User: The target is a DUF302 domain-containing protein from Propionibacteriaceae: MNYGLRIDLERPFDDVVALTKDSLAESGFGILTEINLKQTLKNKLDVDIDDQIILGACNPGFAFKGLQVEPSLGLLLPCNVVVRHTAGVTVVEAIDPETMVAITDNPEMEPLADEVREALRAALDRVYVSATGNPEGV

The starting binder is a nanobody: EVQLVESGGGVVQPGGSLRLSCAASGFTSRFDFMAWYRQAAGIERELIASITFGLPADYVDSVKGRFTISRDNSENTMYLQMNSLRAEDTGLYYCARVGGADLWSLYWGQGTLVTVSS

Structure prediction before any mutation:
């Protein structure tokens, strides 16, 4: 099961995080939560992991619409976007909004999920183009 | 700087129609939430109609079938067509929009007064 949208970049982690935040903002997603998982595990357990940050992204119009058709949707909000680094590759992954349709088993969620997916896809594509100078799929 | 300017309010008889306009400037994201709110005397301001980008308009039950929210192709102007007006529709009407510099803040106009009376 593929529950995420993904791009891979040969760029430094910090650069990709900045690009990702800017691109999400262009798609109307504000960052409501930010969890630096590497720093958190170092602080709490004194263990080292590769760079990983969790961004809780939310578009307020999409959230309002979603809560109108699915009152329990807050269990699945905000949309998580993860930036992580491994072996010279920085990976950006966003939750696939189709998972919200599947989990809620609510077909009224489908038009919202389609629009959120388009907005998240556009955001990831902008990161890819900004980081590589290439159109997506080149 | 973001700005929202309402117009089109006035005095109308019950059963009449008005069209409100909201001109917007300074907004940067098209993935937005745009809305009309109204405030009657002594009552909290209430959301009555909204558009979320890419999705059908939403209305509260009290205006459904009578009011229509729409936007122009440039997405810089929003409208509220109000038909079959009733005395309880009297109030100050505000437009609001997300998508300015703070993506999680509603930005508000100053309001336009609608009076429905004989």

Where do they meet?

Advisor: The site takes in target residues from Ala25 to Leu32, from Cys58 to Gln68, and along the helix from Pro111 to Ala122. Numbering is sequential along each chain, not by an antibody scheme. All structures and outcomes here are computed, not measured.

User: Binder Phe31, in CDR1, touches target Ser27 and Ala119, with a backbone hydrogen bond to Asn59. What does Phe31 to Tyr do?

Advisor: It is computed to be favorable and becomes the running best. Tyrosine keeps those contacts and adds target Phe62, probably through its longer reach.

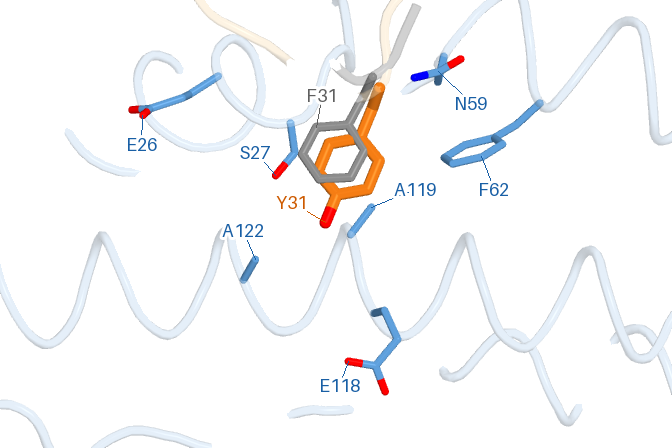
Phe31 to Tyr near target Ser27, Asn59, Phe62 and Ala119, with the old side chain gray, the new orange and target residues blue. Dashes in these pictures mark polar contacts in a single prediction; only those that persist from model to model count as bonds in the text.

User: And Trp104 to Asn, in CDR3? The tryptophan lies against target Gly30, Leu32, Cys58 and Pro60.

Advisor: This variant is computed to be unfavorable, so Trp104 stays. Asparagine only grazes Leu32, and binder Leu55 loses target Pro111. A small polar group seems unable to cover this largely nonpolar patch.

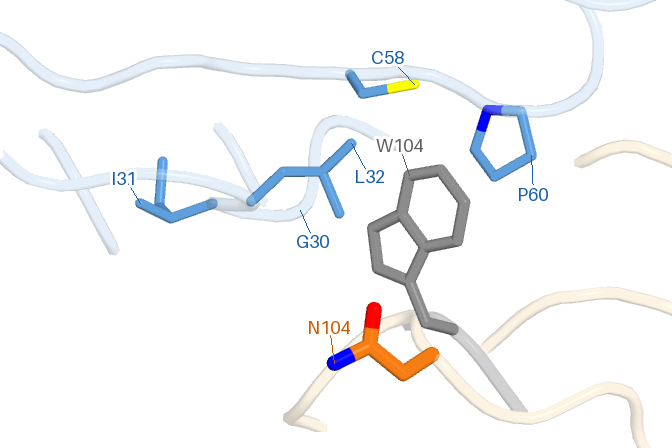
Trp104 to Asn beside target Leu32, Cys58 and Pro60.

User: What about Thr52 to Leu with Leu103 to Pro? Thr52, in CDR2, meets target Gly61 and Phe62; Leu103, in CDR3, meets Ala25, Gly28, Phe29 and Gly30.

Advisor: The pair is computed to be favorable, and both carry forward. Each position keeps its partners, while binder Trp104 gains a hydrogen bond to the target's Cys58 backbone. Proline may steady the loop, but this variant cannot separate the changes.

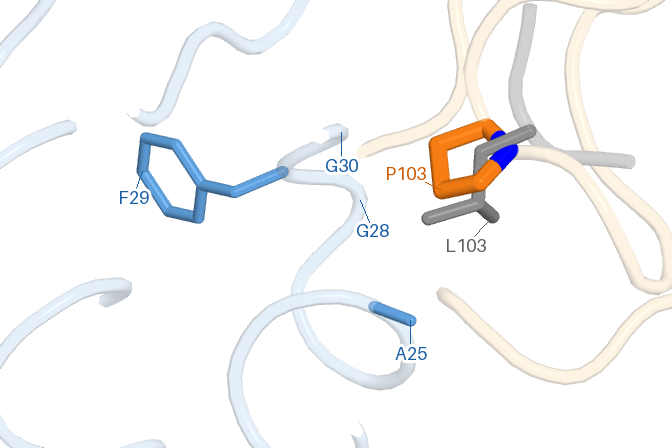
Leu103 to Pro with target Ala25, Gly28, Phe29 and Gly30.

User: Binder Val98, in CDR3, touches target Pro60. Suppose Val98 to Pro accompanies Pro103 to Leu, at that same Ala25 patch?

Advisor: Together they are computed to be strongly unfavorable, and neither is kept. No reliable placement of the binder emerges, so there are no contacts to interpret. Since Leu103 is tolerated in earlier variants, Pro98 may be distorting the loop's base.

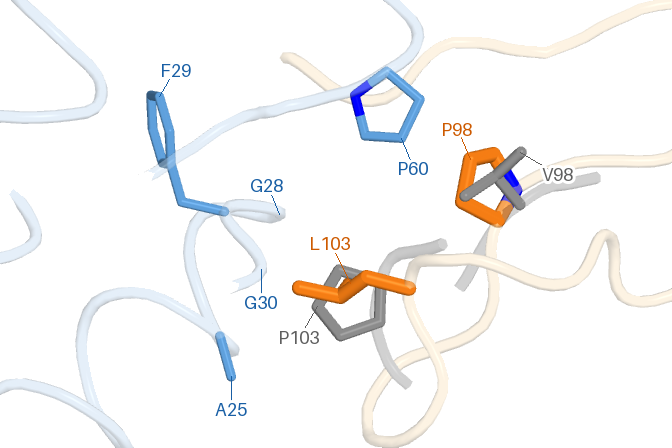
Val98 to Pro and Pro103 to Leu, with target Ala25, Phe29 and Pro60.

User: What if Tyr31, against target Ser27, Phe62 and Ala119, returns to Phe?

Advisor: The reversal is computed to be unfavorable, so Tyr31 remains. Phenylalanine picks up target Glu118 and Ala122, and binder Arg30 forms a salt bridge with Glu118, but the Phe62 contact disappears. That aromatic contact may outweigh the gains.

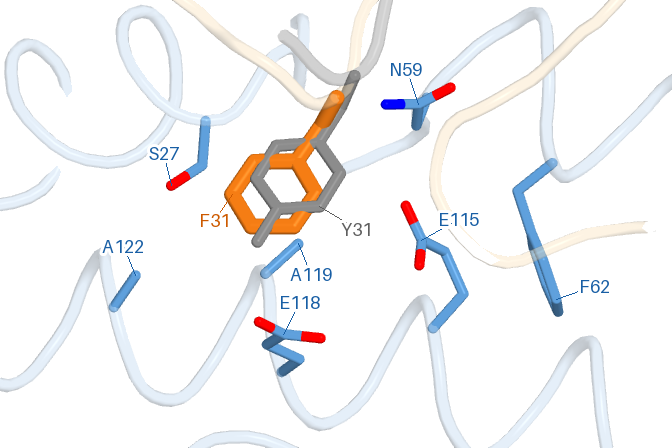
Tyr31 to Phe among target Phe62, Glu118 and Ala122.

User: From those same tyrosine contacts, how does Tyr31 to Trp fare?

Advisor: Tryptophan is computed to be favorable and joins the running best. It retains tyrosine's partners, reaches target Glu118 and Ala122, and hydrogen-bonds to Glu115. The larger ring system appears to bridge Phe62 and the neighboring helix while offering a hydrogen-bond donor.

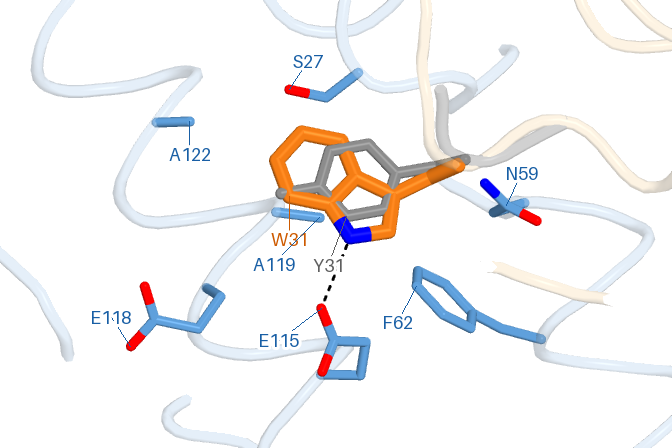
Tyr31 to Trp among target Phe62, Glu115, Glu118 and Ala122.

User: Binder Phe33, in CDR1, rests on target Gly61 and Phe64. What about Phe33 to Val?

Advisor: That is computed to be strongly unfavorable and is dropped. Valine touches Gly61 alone, probably being too short to reach the Phe64 ring.

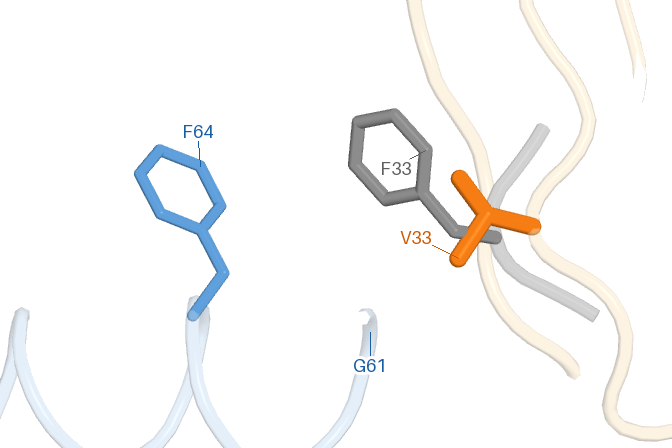
Phe33 to Val beside target Gly61 and Phe64.

User: And Leu52 to Thr? The leucine contacts target Gly61, Phe62 and Lys65.

Advisor: It is computed to be roughly neutral, and Leu52 stays. Threonine touches Gly61 and Phe62 and hydrogen-bonds to the Gly61 backbone, while binder Ser29 bonds to the target's Gly28 backbone. Binder Trp31 loses its Glu115 bond and Leu55 its Phe62 contact, perhaps cancelling the gains. This suggests Pro103 drives the earlier paired improvement.

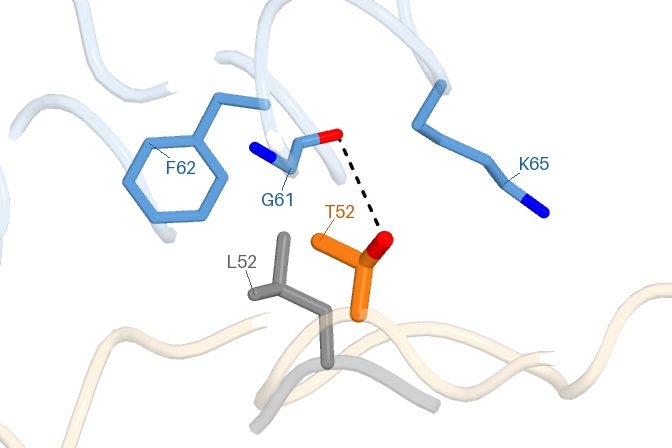
Leu52 to Thr near target Gly61, Phe62 and Lys65.

User: How does Val98 to Met go, where valine touches target Pro60?

Advisor: The change is computed to be unfavorable, leaving Val98 in place. Methionine still meets Pro60, and binder Asp58 gains contact with target Lys65. However, binder Pro103 loses target Gly30 and Trp104 loses its Cys58 hydrogen bond, so the longer chain may displace CDR3.

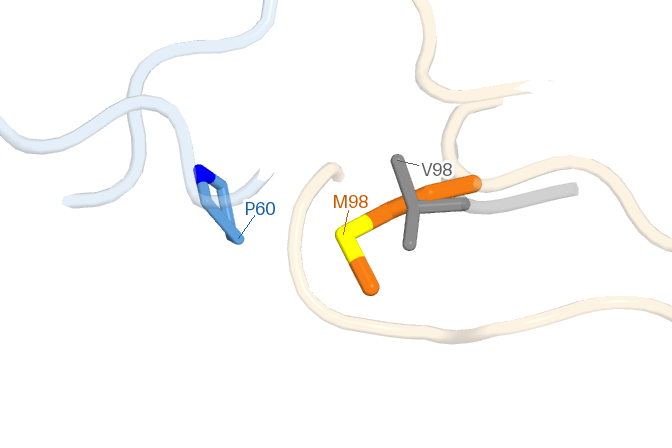
Val98 to Met beside target Pro60.

User: Binder Phe53, in CDR2, only brushes target Glu115. What does Phe53 to Tyr do?

Advisor: Its effect is computed to be negligible, so Phe53 stays. Tyrosine sits more fully against Glu115, apparently to little benefit.

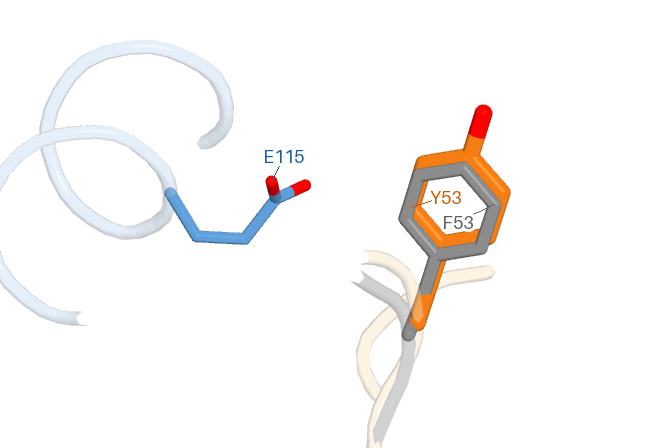
Phe53 to Tyr beside target Glu115.

User: And Ala57 to Glu, where the binder's alanine just grazes target Lys65?

Advisor: This is computed to be neutral and is not kept. Despite its opposite charge, glutamate hardly reaches Lys65, though binder Asp58 gains contact there. Charge alone probably offers little without close approach.

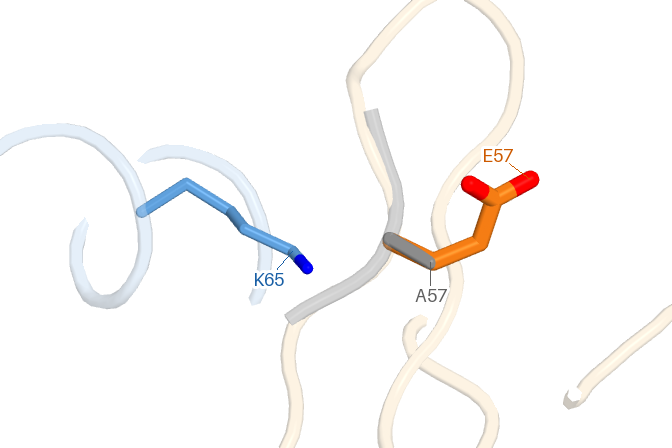
Ala57 to Glu near target Lys65.

User: What about Phe53 to Ala, removing the ring that skims target Glu115?

Advisor: The variant is computed to be level with the running best, which stands. Alanine contacts Glu115, and the backbone of binder Gly54 hydrogen-bonds to it, while Trp31 loses its own bond there and Leu55 leaves target Phe62. The ring seems dispensable.

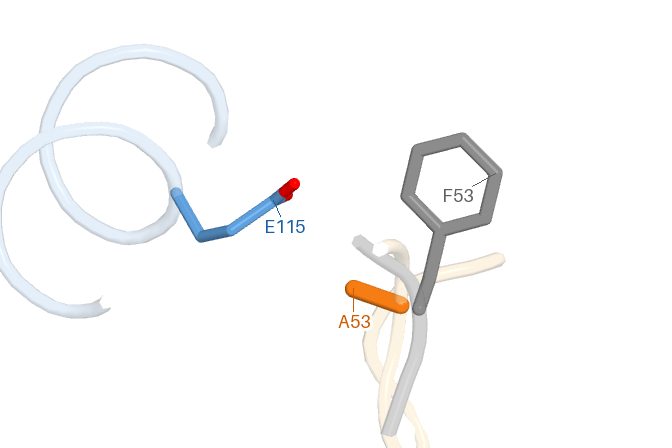
Phe53 to Ala beside target Glu115.

User: How about Leu52 to Phe, where leucine meets target Gly61, Phe62 and Lys65?

Advisor: Phenylalanine is computed to be unfavorable, so Leu52 remains. The ring keeps those partners and adds target Asn59, but binder Leu55 loses Phe62. That loss also occurs in neutral variants, so the contacts leave this unexplained; crowding is one possibility.

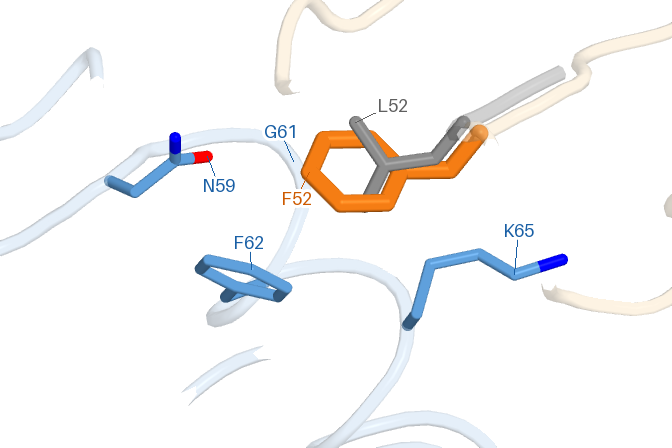
Leu52 to Phe among target Asn59, Gly61, Phe62 and Lys65.

User: And Phe33 to Trp, replacing the ring on target Gly61 and Phe64?

Advisor: This one is computed to be favorable and carries forward. Tryptophan has the same partners, and binder Trp31 now also lies against target Glu115. A broader ring plausibly covers Phe64 better, consistent with valine's poor showing.

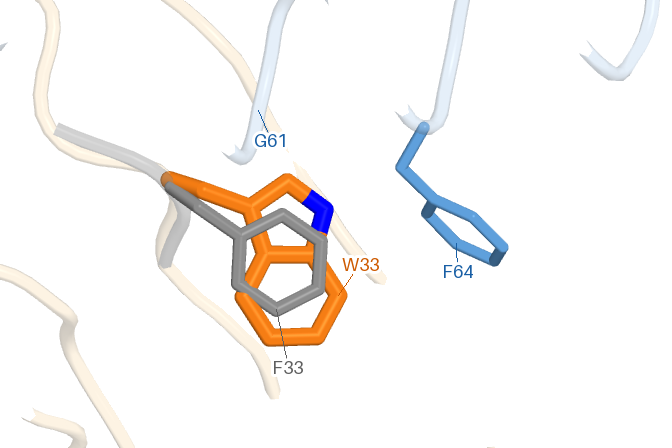
Phe33 to Trp beside target Gly61 and Phe64.

User: Binder Pro103 sits against target Ala25, Gly28, Phe29 and Gly30. What does Pro103 to Phe do?

Advisor: It is computed to be strongly unfavorable, and proline stays. Only the Gly30 contact survives, and binder Trp104 loses its bond to target Cys58. A bulky ring probably fits this backbone-rich surface poorly and lacks proline's restraint on the loop.

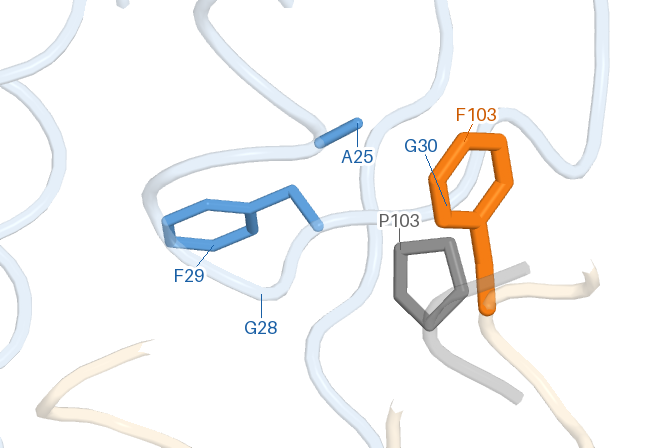
Pro103 to Phe with target Ala25, Gly28, Phe29 and Gly30.

User: What about Val98 to Ile with Trp104 to Tyr? Both old residues touch target Pro60; Trp104 also meets Leu32 and Cys58, bonding to the latter's backbone.

Advisor: The combination is computed to be strongly unfavorable and is discarded. Both retain Pro60, but tyrosine trades Leu32 and Cys58 for target Gly28, hydrogen-bonding to its backbone. Binder Pro103 loses target Ala25, Gly28 and Phe29. CDR3 seems to shift, though neither change can be blamed alone.

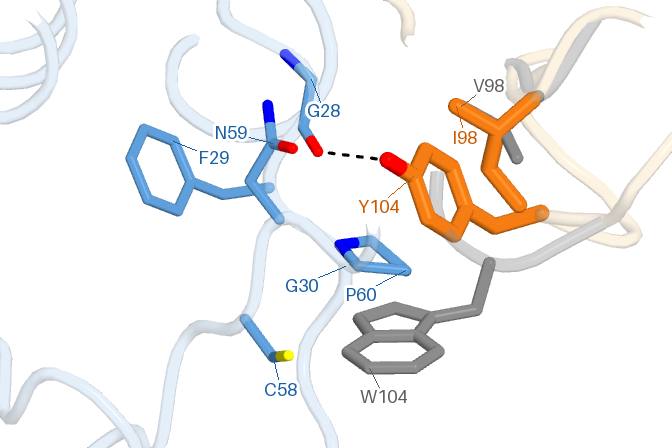
Val98 to Ile and Trp104 to Tyr near target Gly28, Cys58 and Pro60, with the old binder overlaid on the new pose.

User: Starting from those same tryptophan contacts, what of Trp104 to Phe alone?

Advisor: The swap is computed to be about neutral, so Trp104 is retained. Phenylalanine lacks the hydrogen bond but covers target Gly30, Ile31, Leu32, Cys58 and Pro60. Contact with target Lys65 passes from binder Leu55 to Leu52. Wider nonpolar coverage may compensate for the missing bond.

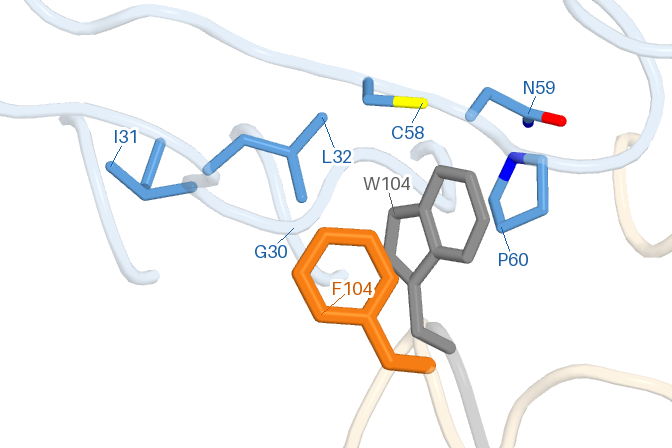
Trp104 to Phe with target Gly30, Ile31, Leu32, Cys58 and Pro60.

User: Which design is best overall?

Advisor: The one carrying Phe31 to Trp, Phe33 to Trp, Thr52 to Leu and Leu103 to Pro is computed to be far more favorable than the start, with a confidently predicted interface: EVQLVESGGGVVQPGGSLRLSCAASGFTSRWDWMAWYRQAAGIERELIASILFGLPADYVDSVKGRFTISRDNSENTMYLQMNSLRAEDTGLYYCARVGGADPWSLYWGQGTLVTVSS

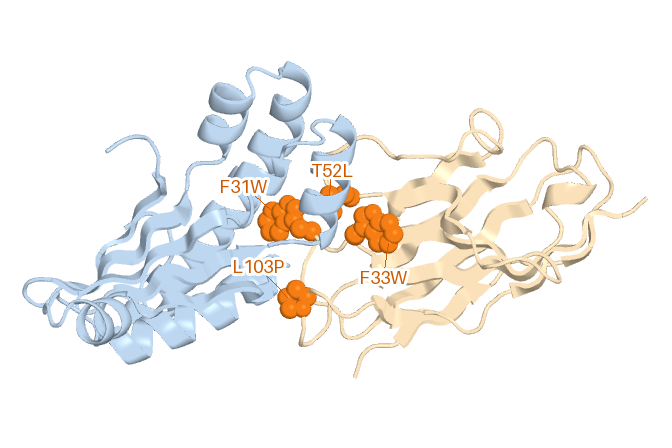
The whole final complex, with the target pale blue, the binder pale orange and side chains that differ from the start as orange spheres.

User: What does this target want from a binder?

Advisor: The predictions favor large aromatics at three binder positions: tryptophan at 31, between target Phe62 and the Glu115 helix; tryptophan at 33, over Gly61 and Phe64; and tryptophan or phenylalanine at 104, on Leu32, Cys58 and Pro60. In CDR3 they also favor compact residues, with Pro103 against the target's Gly28 to Gly30 stretch and Val98 against Pro60.

Binder position 52 accepts leucine or threonine, and the changes tried at 53 and 57 matter little. Binder Leu47 on target Phe64, Leu55 on Phe62, Pro111 and Leu112, and Asp58 salt-bridged to Lys65 also line the modelled interface, but are untested.

The predictions disfavor small side chains at binder positions 33 and 104, and added bulk at 52, 98 and 103. Be wary of changes that pull CDR3 from its partners, even when they bring a new hydrogen bond.